# Fitting a minibinder to the helix and strands of UNC-89

A surface that mixes hydrocarbon with charge poses two chemical problems at once. A binder must cover the nonpolar side chains closely enough to exclude water, yet leave nearby polar groups either solvated or paired. The muscle M-line assembly protein UNC-89 offered such a surface, where a helix bearing valine, leucine and phenylalanine lay beside strands and loops carrying charged residues.

Target sequence: MSRFQKAPAKPAVGKGAPEPAAKKEQGKGEAPVFDVCLPPKQEVVELSGVDFKVKIKGTQPIEVKWTFDGEPLDIDNNVNLEYEVDEDAGEYKLIITEASLDSDSGIYRCIAKNDYGEVFSECDLLLEEMPEHVKQALSEFNKK

Starting binder, 80 residues: GPFRVEFEAVLFEDRVYLFAASQNERTGKRRVSPFRIPRELAEPSLLARAAVRDGTYRLDYELRDGDRVVATGTQRVLLN

Predicted complex (target, then binder):
């Protein structure tokens, strides 16, 4: 089958994401685009693991950063965060290992930048409270 | 791989909470991940069909009625 049957590269911007930054300079390279965007929202019960996965294409090198409610995430020094990168596939995955109701709800943003532009995709993480009866059942399950 | 996976579901106030446990049979380490699934999918036969995907540390699941996908989800489960 010819390549024309494959869809073109996906749009750069995820649902609910702000408009991408304007291109910086000449059009010889390509600004980053998101082939896979973050979902605009995730609704997850507290204490669960949460994944934020993107796929990014564009002219290398591409700098990828993550923020939570506008503040840079210090991924390397947070034991509750894991980060998986496959640069050849352009895949980046941020993981919260155990989501805390009190501290982990909010806006997670992935920002991708190269010499030709800057784009972002973001997800509003909505954590649901786990009822006490269910927490008790979880505690009993953990003892097994 | 050398791990065992167990599930338990709890229905409370018309919501279903699924606990996924994995145990590494070599090290004995056990990890548990809770998550919620839609109530309409809480029939025991549907829960028994939740899949653990291809040895990743993530549980991707599809709940099906025949060929029709009726729910999907992704939960982190540490399988090592």
């Amino acid at each position: 089958m010819s390549r024309f049957q494959k869809a073109p590269a996906k749009p750069a911007v995820g649902k609910g994401a702000p408009e991408p930054a304007a291109k910086k300079e000449q059009g010889k390279g390509e600004a980053p685009v998101f082939d896979v965007c973050l979902p605009p929202k995730q609704e997850v019960v507290e204490l669960s693991g949460v994944d934020f996965k993107v796929k990014i294409k564009g002219t290398q090198p591409i700098e990828v950063k993550w923020t939570f409610d506008g503040e840079p995430l210090d991924i390397d020094n947070n034991v509750n965060l894991e980060y998986e990168v496959d640069e050849d596939a352009g895949e980046y995955k941020l993981i919260i290992t155990e989501a805390s109701l009190d501290s982990d709800s909010g806006i997670y943003r992935c920002i991708a930048k190269n010499d030709y532009g800057e784009v972002f995709s973001e997800c509003d993480l909505l954590l649901e409270e786990m009822p006490e009866h269910v927490k008790q059942a979880l505690s009993e399950f953990n003892k097994k | 791989g050398p791990f065992r996976v167990e599930f338990e579901a709890v229905l409370f106030e018309d919501r279903v909470y699924l606990f996924a446990a994995s145990q590494n049979e070599r090290t004995g380490k056990r990890r548990v991940s809770p998550f919620r699934i839609p109530r309409e999918l809480a029939e025991p036969s549907l829960l028994a069909r939740a899949a653990v995907r291809d040895g990743t540390y993530r549980l991707d699941y599809e709940l099906r009625d025949g060929d029709r996908v009726v729910a999907t989800g992704t939960q982190r489960v540490l399988l090592n």

All structures and all shifts in binding described here were computed, and none was checked by experiment.

In the starting model, the binder's second and third strands supplied most of the interface. Binder residues Y17, F19, A21, V32 and P34 made nonpolar contacts, chiefly along the target helix from V134 to N142, while binder R15 and R36 formed salt bridges with target E128. Each variant was made from the best design so far, called the incumbent, and compared with it. Changes always refer to binder residues.

1. Predicted binding strength for E8L+F12R+R58W+R76T seemed lower than for the incumbent. In the binder's loops, E8 had touched target F141 and paired with target K144, while F12 had rested on target P131, H133 and V134. Leucine could not form that salt bridge, and arginine put a charge in place of a ring. The strand residues R58 and R76 had made little or no contact. The variant had no reliable docked structure, so the cause remained uncertain, and the starting design was retained.

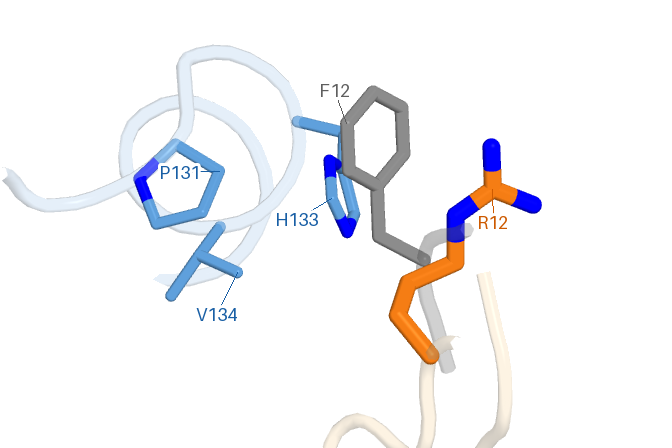
F12R beside target P131, H133 and V134, with the old side chain gray, the new one orange and target residues blue. Only one of the repeated predictions is pictured each time, with dashes for its possible hydrogen bonds; the text counts only contacts that most of the models share.

2. For R30L+R36I, computed affinity for the target fell relative to the incumbent. Both arginines lay on the binder's third strand, where R30 had hydrogen-bonded to the backbone of target F141 and N142, and R36 had paired with target E128. Hydrocarbon side chains can do neither job, which may explain the decline, although the variant could not be placed with confidence.

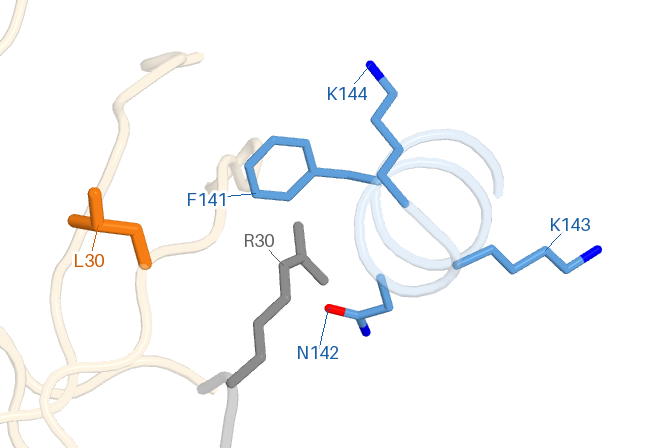
R30L laid onto the earlier design's pose, near target F141, N142, K143 and K144.

3. E8V+A21R was expected to weaken the complex, and no dependable binding arrangement emerged. Binder A21, on the second strand, had set its methyl group against target F141. A long, charged arginine may have been hard to accommodate there, but valine also removed the charge with which E8 had engaged target K144. The two effects could not be separated.

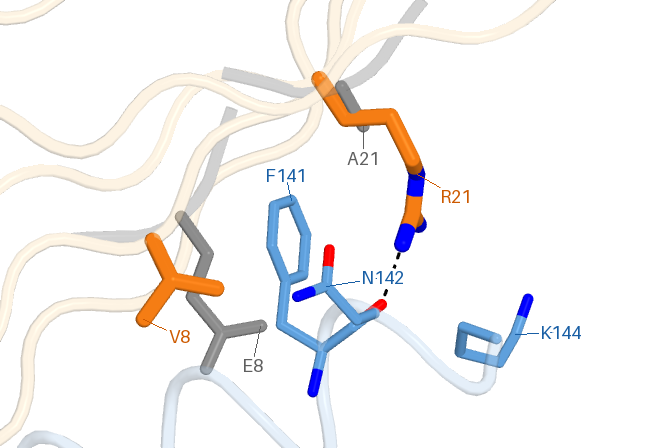
A21R and E8V near target F141, N142 and K144.

4. F19Y+R30L greatly reduced predicted binding and left the binder's position unresolved. Binder F19 had occupied a nonpolar patch formed by target V134, A137, L138 and F141. Tyrosine added a hydroxyl group, which is costly to bury without a partner. R30L had also appeared in variant 2, where the decline was smaller, so suspicion fell on F19Y, though the comparison did not isolate it.

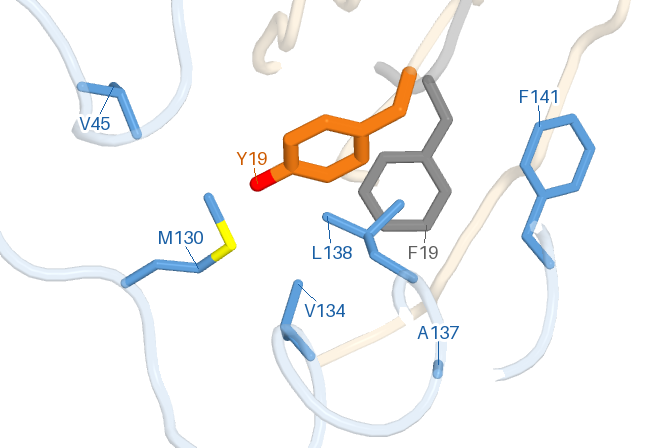
F19Y among target V45, M130, V134, A137, L138 and F141.

5. By the model's reckoning, R15Y+A21S+F35H+R49E was a stronger binder than the incumbent. Binder Y15 gave up the salt bridge that arginine had made with target E128. Serine at 21, still small, kept the contact with target F141. H35 only grazed target V45, as phenylalanine had, and position 49 had no consistent partner before or after. Elsewhere, binder R31 gained a salt bridge with target E82. That pairing may have helped, but no single change could be credited. All four were carried forward in the new incumbent.

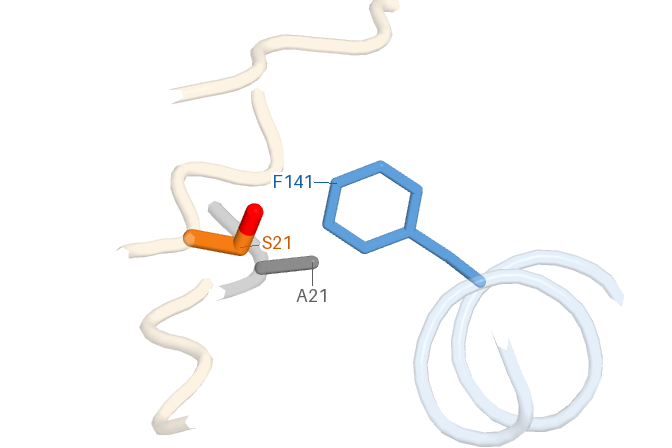
A21S next to target F141.

6. Modelled binding strength for E8D+F12Y+Y17I+V32T seemed far lower than for the incumbent. Binder E8 had lain against target F141, F12 against P131 and H133, Y17 against P131 and V134, and V32 against F141 and N142. The changes shortened the first side chain, added hydroxyls to the second and fourth, and removed the ring of the third. Poorer nonpolar packing was a plausible cause, but there was no trustworthy structure to confirm it.

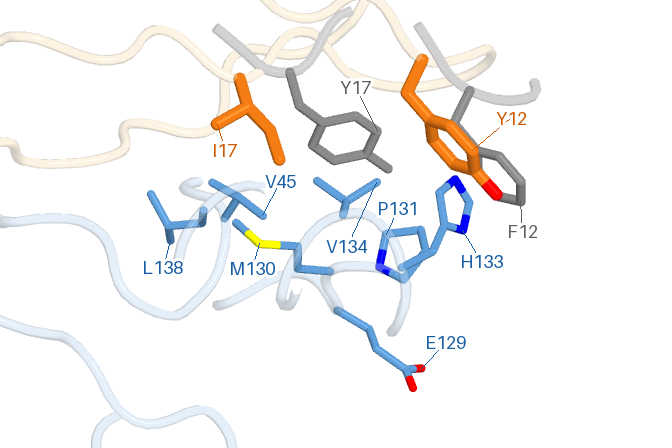
F12Y and Y17I laid onto the earlier design's pose, with target V45, M130, P131, H133 and V134 among the residues drawn.

7. For E6W+Y17L+R30W+R36T, predicted affinity fell steeply, and the complex could not be modelled with confidence. Binder E6 had only brushed target F141, but the other three residues had held clear roles. Y17 had covered target P131 and V134, R30 had bonded to the backbone of target F141, N142 and K144, and R36 had touched target V45 and paired with E128. Smaller side chains at 17 and 36 and a rigid indole at 30 probably could not reproduce these contacts.

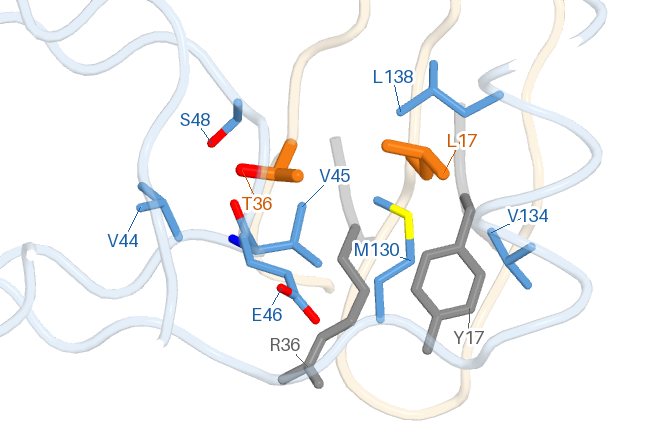
Y17L and R36T laid onto the earlier design's pose, near target V45, E46, S48, M130 and V134.

8. E6I+E8K+R58D+T74Y was expected to weaken the complex. Binder I6 packed against target F141 more fully than glutamate had, and K8 kept its predecessor's contact with that ring. Positions 58 and 74 stayed clear of the target. However, the binder shifted, and its R31 lost the salt bridge to target E82. The added hydrophobic contact apparently did not make up for the rearrangement.

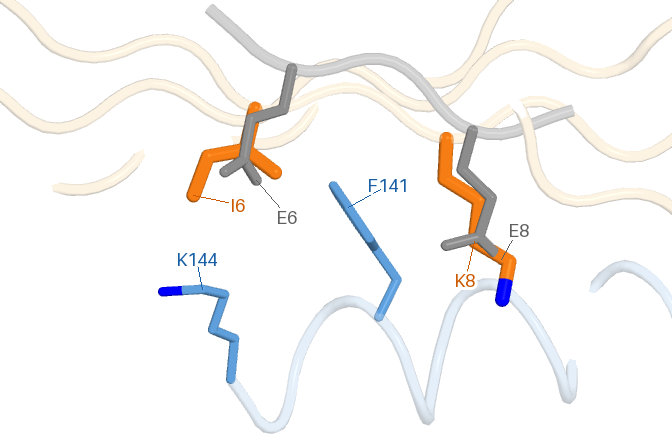
E8K and E6I near target F141 and K144.

9. Y17F+F19I sharply reduced computed binding, leaving no well-defined complex. Both changes looked conservative, since one removed a hydroxyl beside target P131 and V134 and the other kept a hydrocarbon facing the target helix. Isoleucine, however, branches close to the backbone and lacks the reach and flat face of phenylalanine. The result suggested that hydrophobicity alone was insufficient at this pair of second-strand positions.

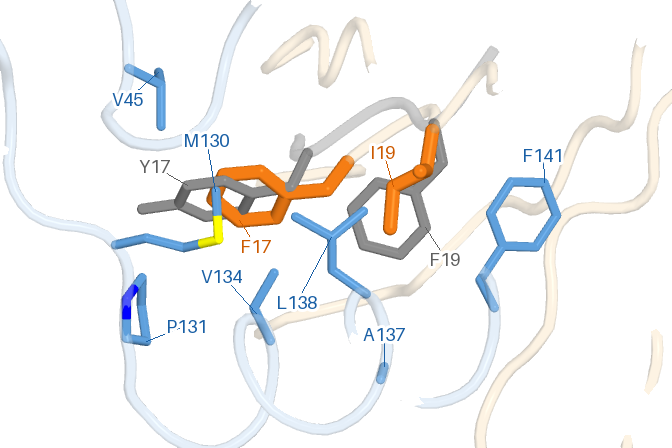
Y17F and F19I facing target V45, M130, P131, V134, A137, L138 and F141.

10. By the model's reckoning, F12E+S22L was a far stronger binder than the incumbent. Binder E12 gave up the packing of F12 against target P131 and H133, and position 22, on the second strand, had no stable target contact as either serine or leucine. The binder settled differently. Its R30 gained a hydrogen bond to target N142 and its R31 reached target T97, while contacts of E8 and R30 with target F141, and of Y17 with target P131, were lost. Binder E49 also approached the like-charged target D51. These contacts did not readily explain so large a gain, which may have come indirectly from the new seating. Both changes were carried forward in the new incumbent.

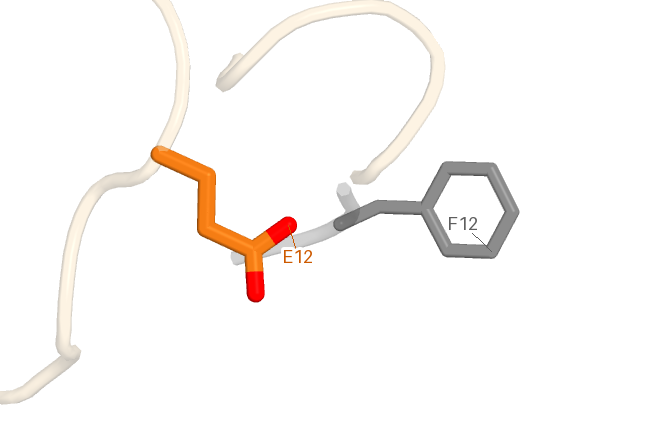
F12E with the old binder laid onto the new pose, and no target residue near enough to be drawn.

11. Predicted binding strength for Y17H+A20L+S21A+R31E seemed far lower than for the incumbent. The three second-strand changes preserved their contacts, with H17 on target V134, A21 on target F141 and L20 just grazing that ring. Charge reversal at binder position 31, however, removed a salt bridge to target E82 and packing on target T97. The binder moved, and its S33 and P34 lost hydrogen bonds to target G49 and S48. Repulsion from target E82 was a reasonable, though unproven, explanation.

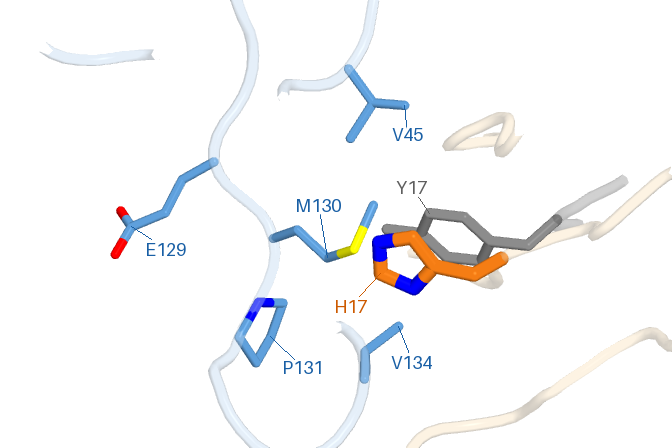
Y17H near target V45, E129, M130, P131 and V134.

12. For F19R+R31N+P34L+R36Y, computed affinity fell greatly, and no credible docking was found. Binder P34 had nestled among target V45, L47, S48, M130 and L138, with a backbone hydrogen bond to S48. Leucine replaced its compact ring, arginine brought charge to the nonpolar patch under F19, and the other two changes removed the charges that had paired with target E82 and E128. Any of these could have been damaging.

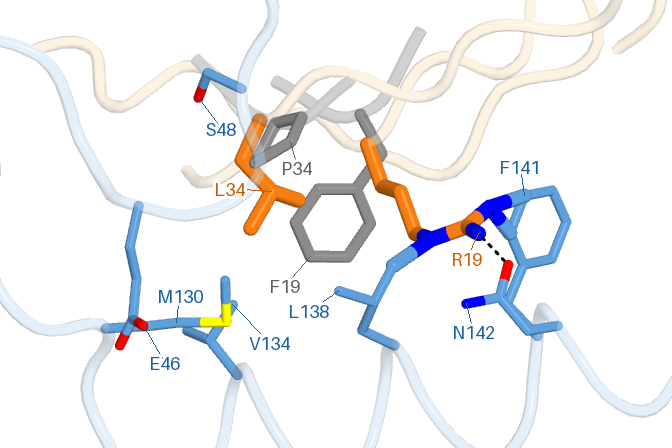
P34L and F19R among target E46, S48, M130, V134, L138, F141 and N142.

13. E49L+R53M+E62A+D67Y was expected to weaken the complex greatly. Binder E49, R53 and E62 had formed salt bridges with target K53, E82 and K144, respectively, while D67 had only skimmed target H133. None of the replacements held a lasting contact. Binder A51 also left target G49 and V50, and binder D54 lost its backbone bond to target E84. Relief of the like-charge contact with target D51, and some contacts regained by binder Y17 and R30, apparently could not offset these losses.

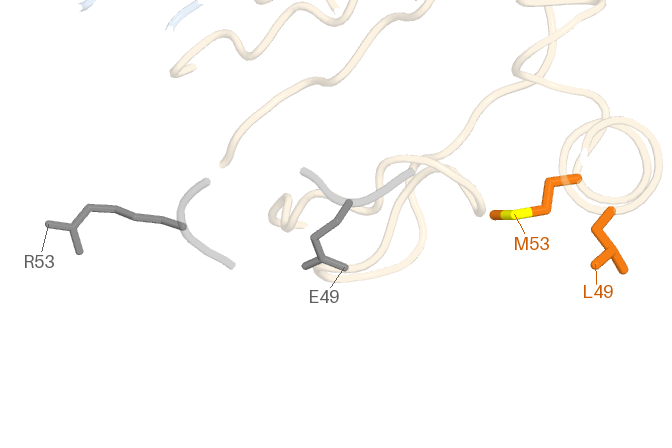
R53M and E49L with the old binder laid onto the new pose, and no target residue within drawing range.

14. P44N+A48V left predicted binding about as it was. Neither the binder's loop position 44 nor its fourth-strand position 48 engaged the target consistently, before or after, which probably explained the tolerance. Binder R30 gained a hydrogen bond to the backbone of target K144, and binder E49 no longer lay close to target D51, without evident benefit. The changes were not carried forward.

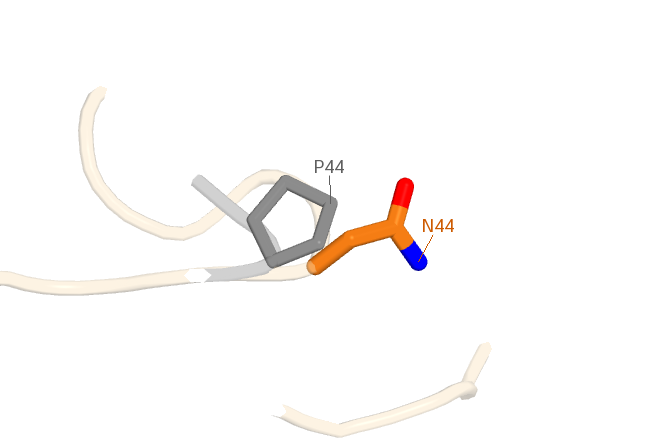
P44N, with no target residue close enough to appear.

15. By the model's reckoning, R30S+Y61G was a far weaker binder than the incumbent. Binder R30 had made hydrogen bonds to target N142, including its backbone, and the much shorter serine made none. Y61 had scarcely touched target F141, but glycine may have destabilized the binder's fifth strand. As the binder shifted, its E8 and E12 found target partners, while its R31 left target T97 and its P34 lost contact with target V45 and the bond to S48.

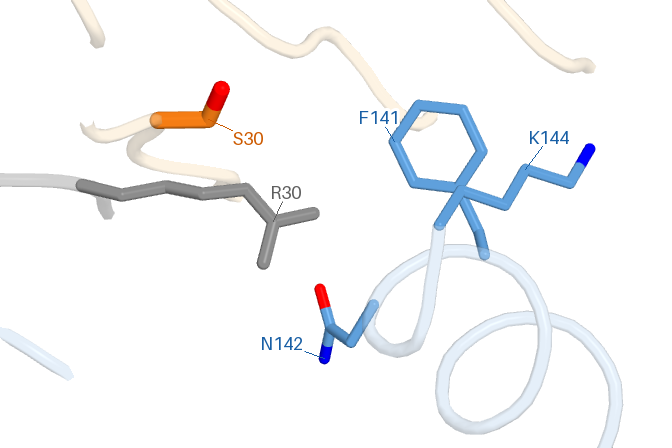
R30S near target F141, N142 and K144.

16. Modelled binding strength for R31T+V32Y+R64Y+D67S seemed lower than for the incumbent. Binder Y32 kept valine's packing on target F141 and N142 and added a hydrogen bond to the N142 backbone. Y64 still touched target A137, and S67 lost only a marginal contact with target H133. However, T31 could not pair with target E82, and binder R30 and S33 lost their hydrogen bonds to target N142 and G49. The one new bond seemed poor compensation.

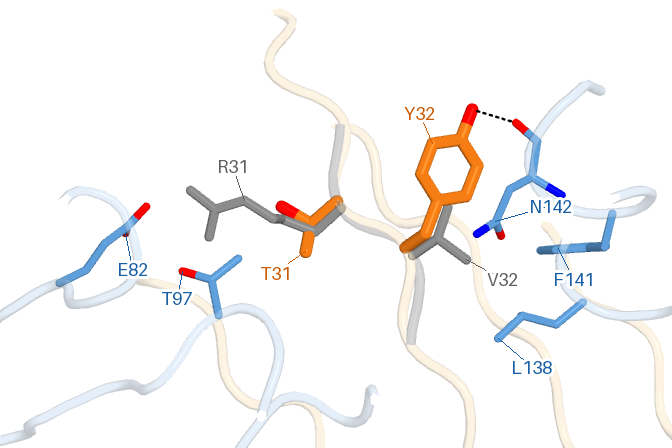
V32Y and R31T with target E82, T97, L138, F141 and N142.

The best design was therefore variant 10, which carried F12E+R15Y+A21S+S22L+F35H+R49E. It was predicted to bind far more strongly than the starting design, and its interface was modelled with confidence.

Final binder: GPFRVEFEAVLEEDYVYLFASLQNERTGKRRVSPHRIPRELAEPSLLAEAAVRDGTYRLDYELRDGDRVVATGTQRVLLN

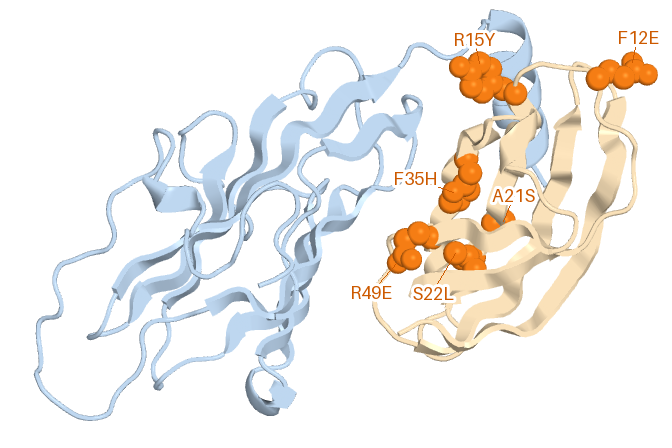
The whole final complex, with the target pale blue, the binder pale orange and side chains that differ from the start as orange spheres.

Because every variant combined changes, the preferences of individual positions remained inferences. Against the target's V134, A137, L138 and F141, the predictions favored a close-fitting core of binder Y17, F19 and V32, with a small residue at 21. Compact binder P34 sat among target V45, L47 and M130, and with S33 it made hydrogen bonds to the target's S48–G49 loop.

Around that core, the predictions favored long polar side chains matched to their partners. Binder R30 bonded to target N142 and R36 paired with target E128, while K29, R31 and R53 converged on target E82. Binder E49, D54 and E62 met target K53, K93 and K144, respectively. Positions 44 and 48 tolerated the changes tried, and position 12 did not need to touch the target. The changes to avoid, on this evidence, were those that reshaped or added polarity to the aromatic pair, put a bulky charged residue at 21, shortened or neutralized R30, or stripped charge from the surrounding salt bridges.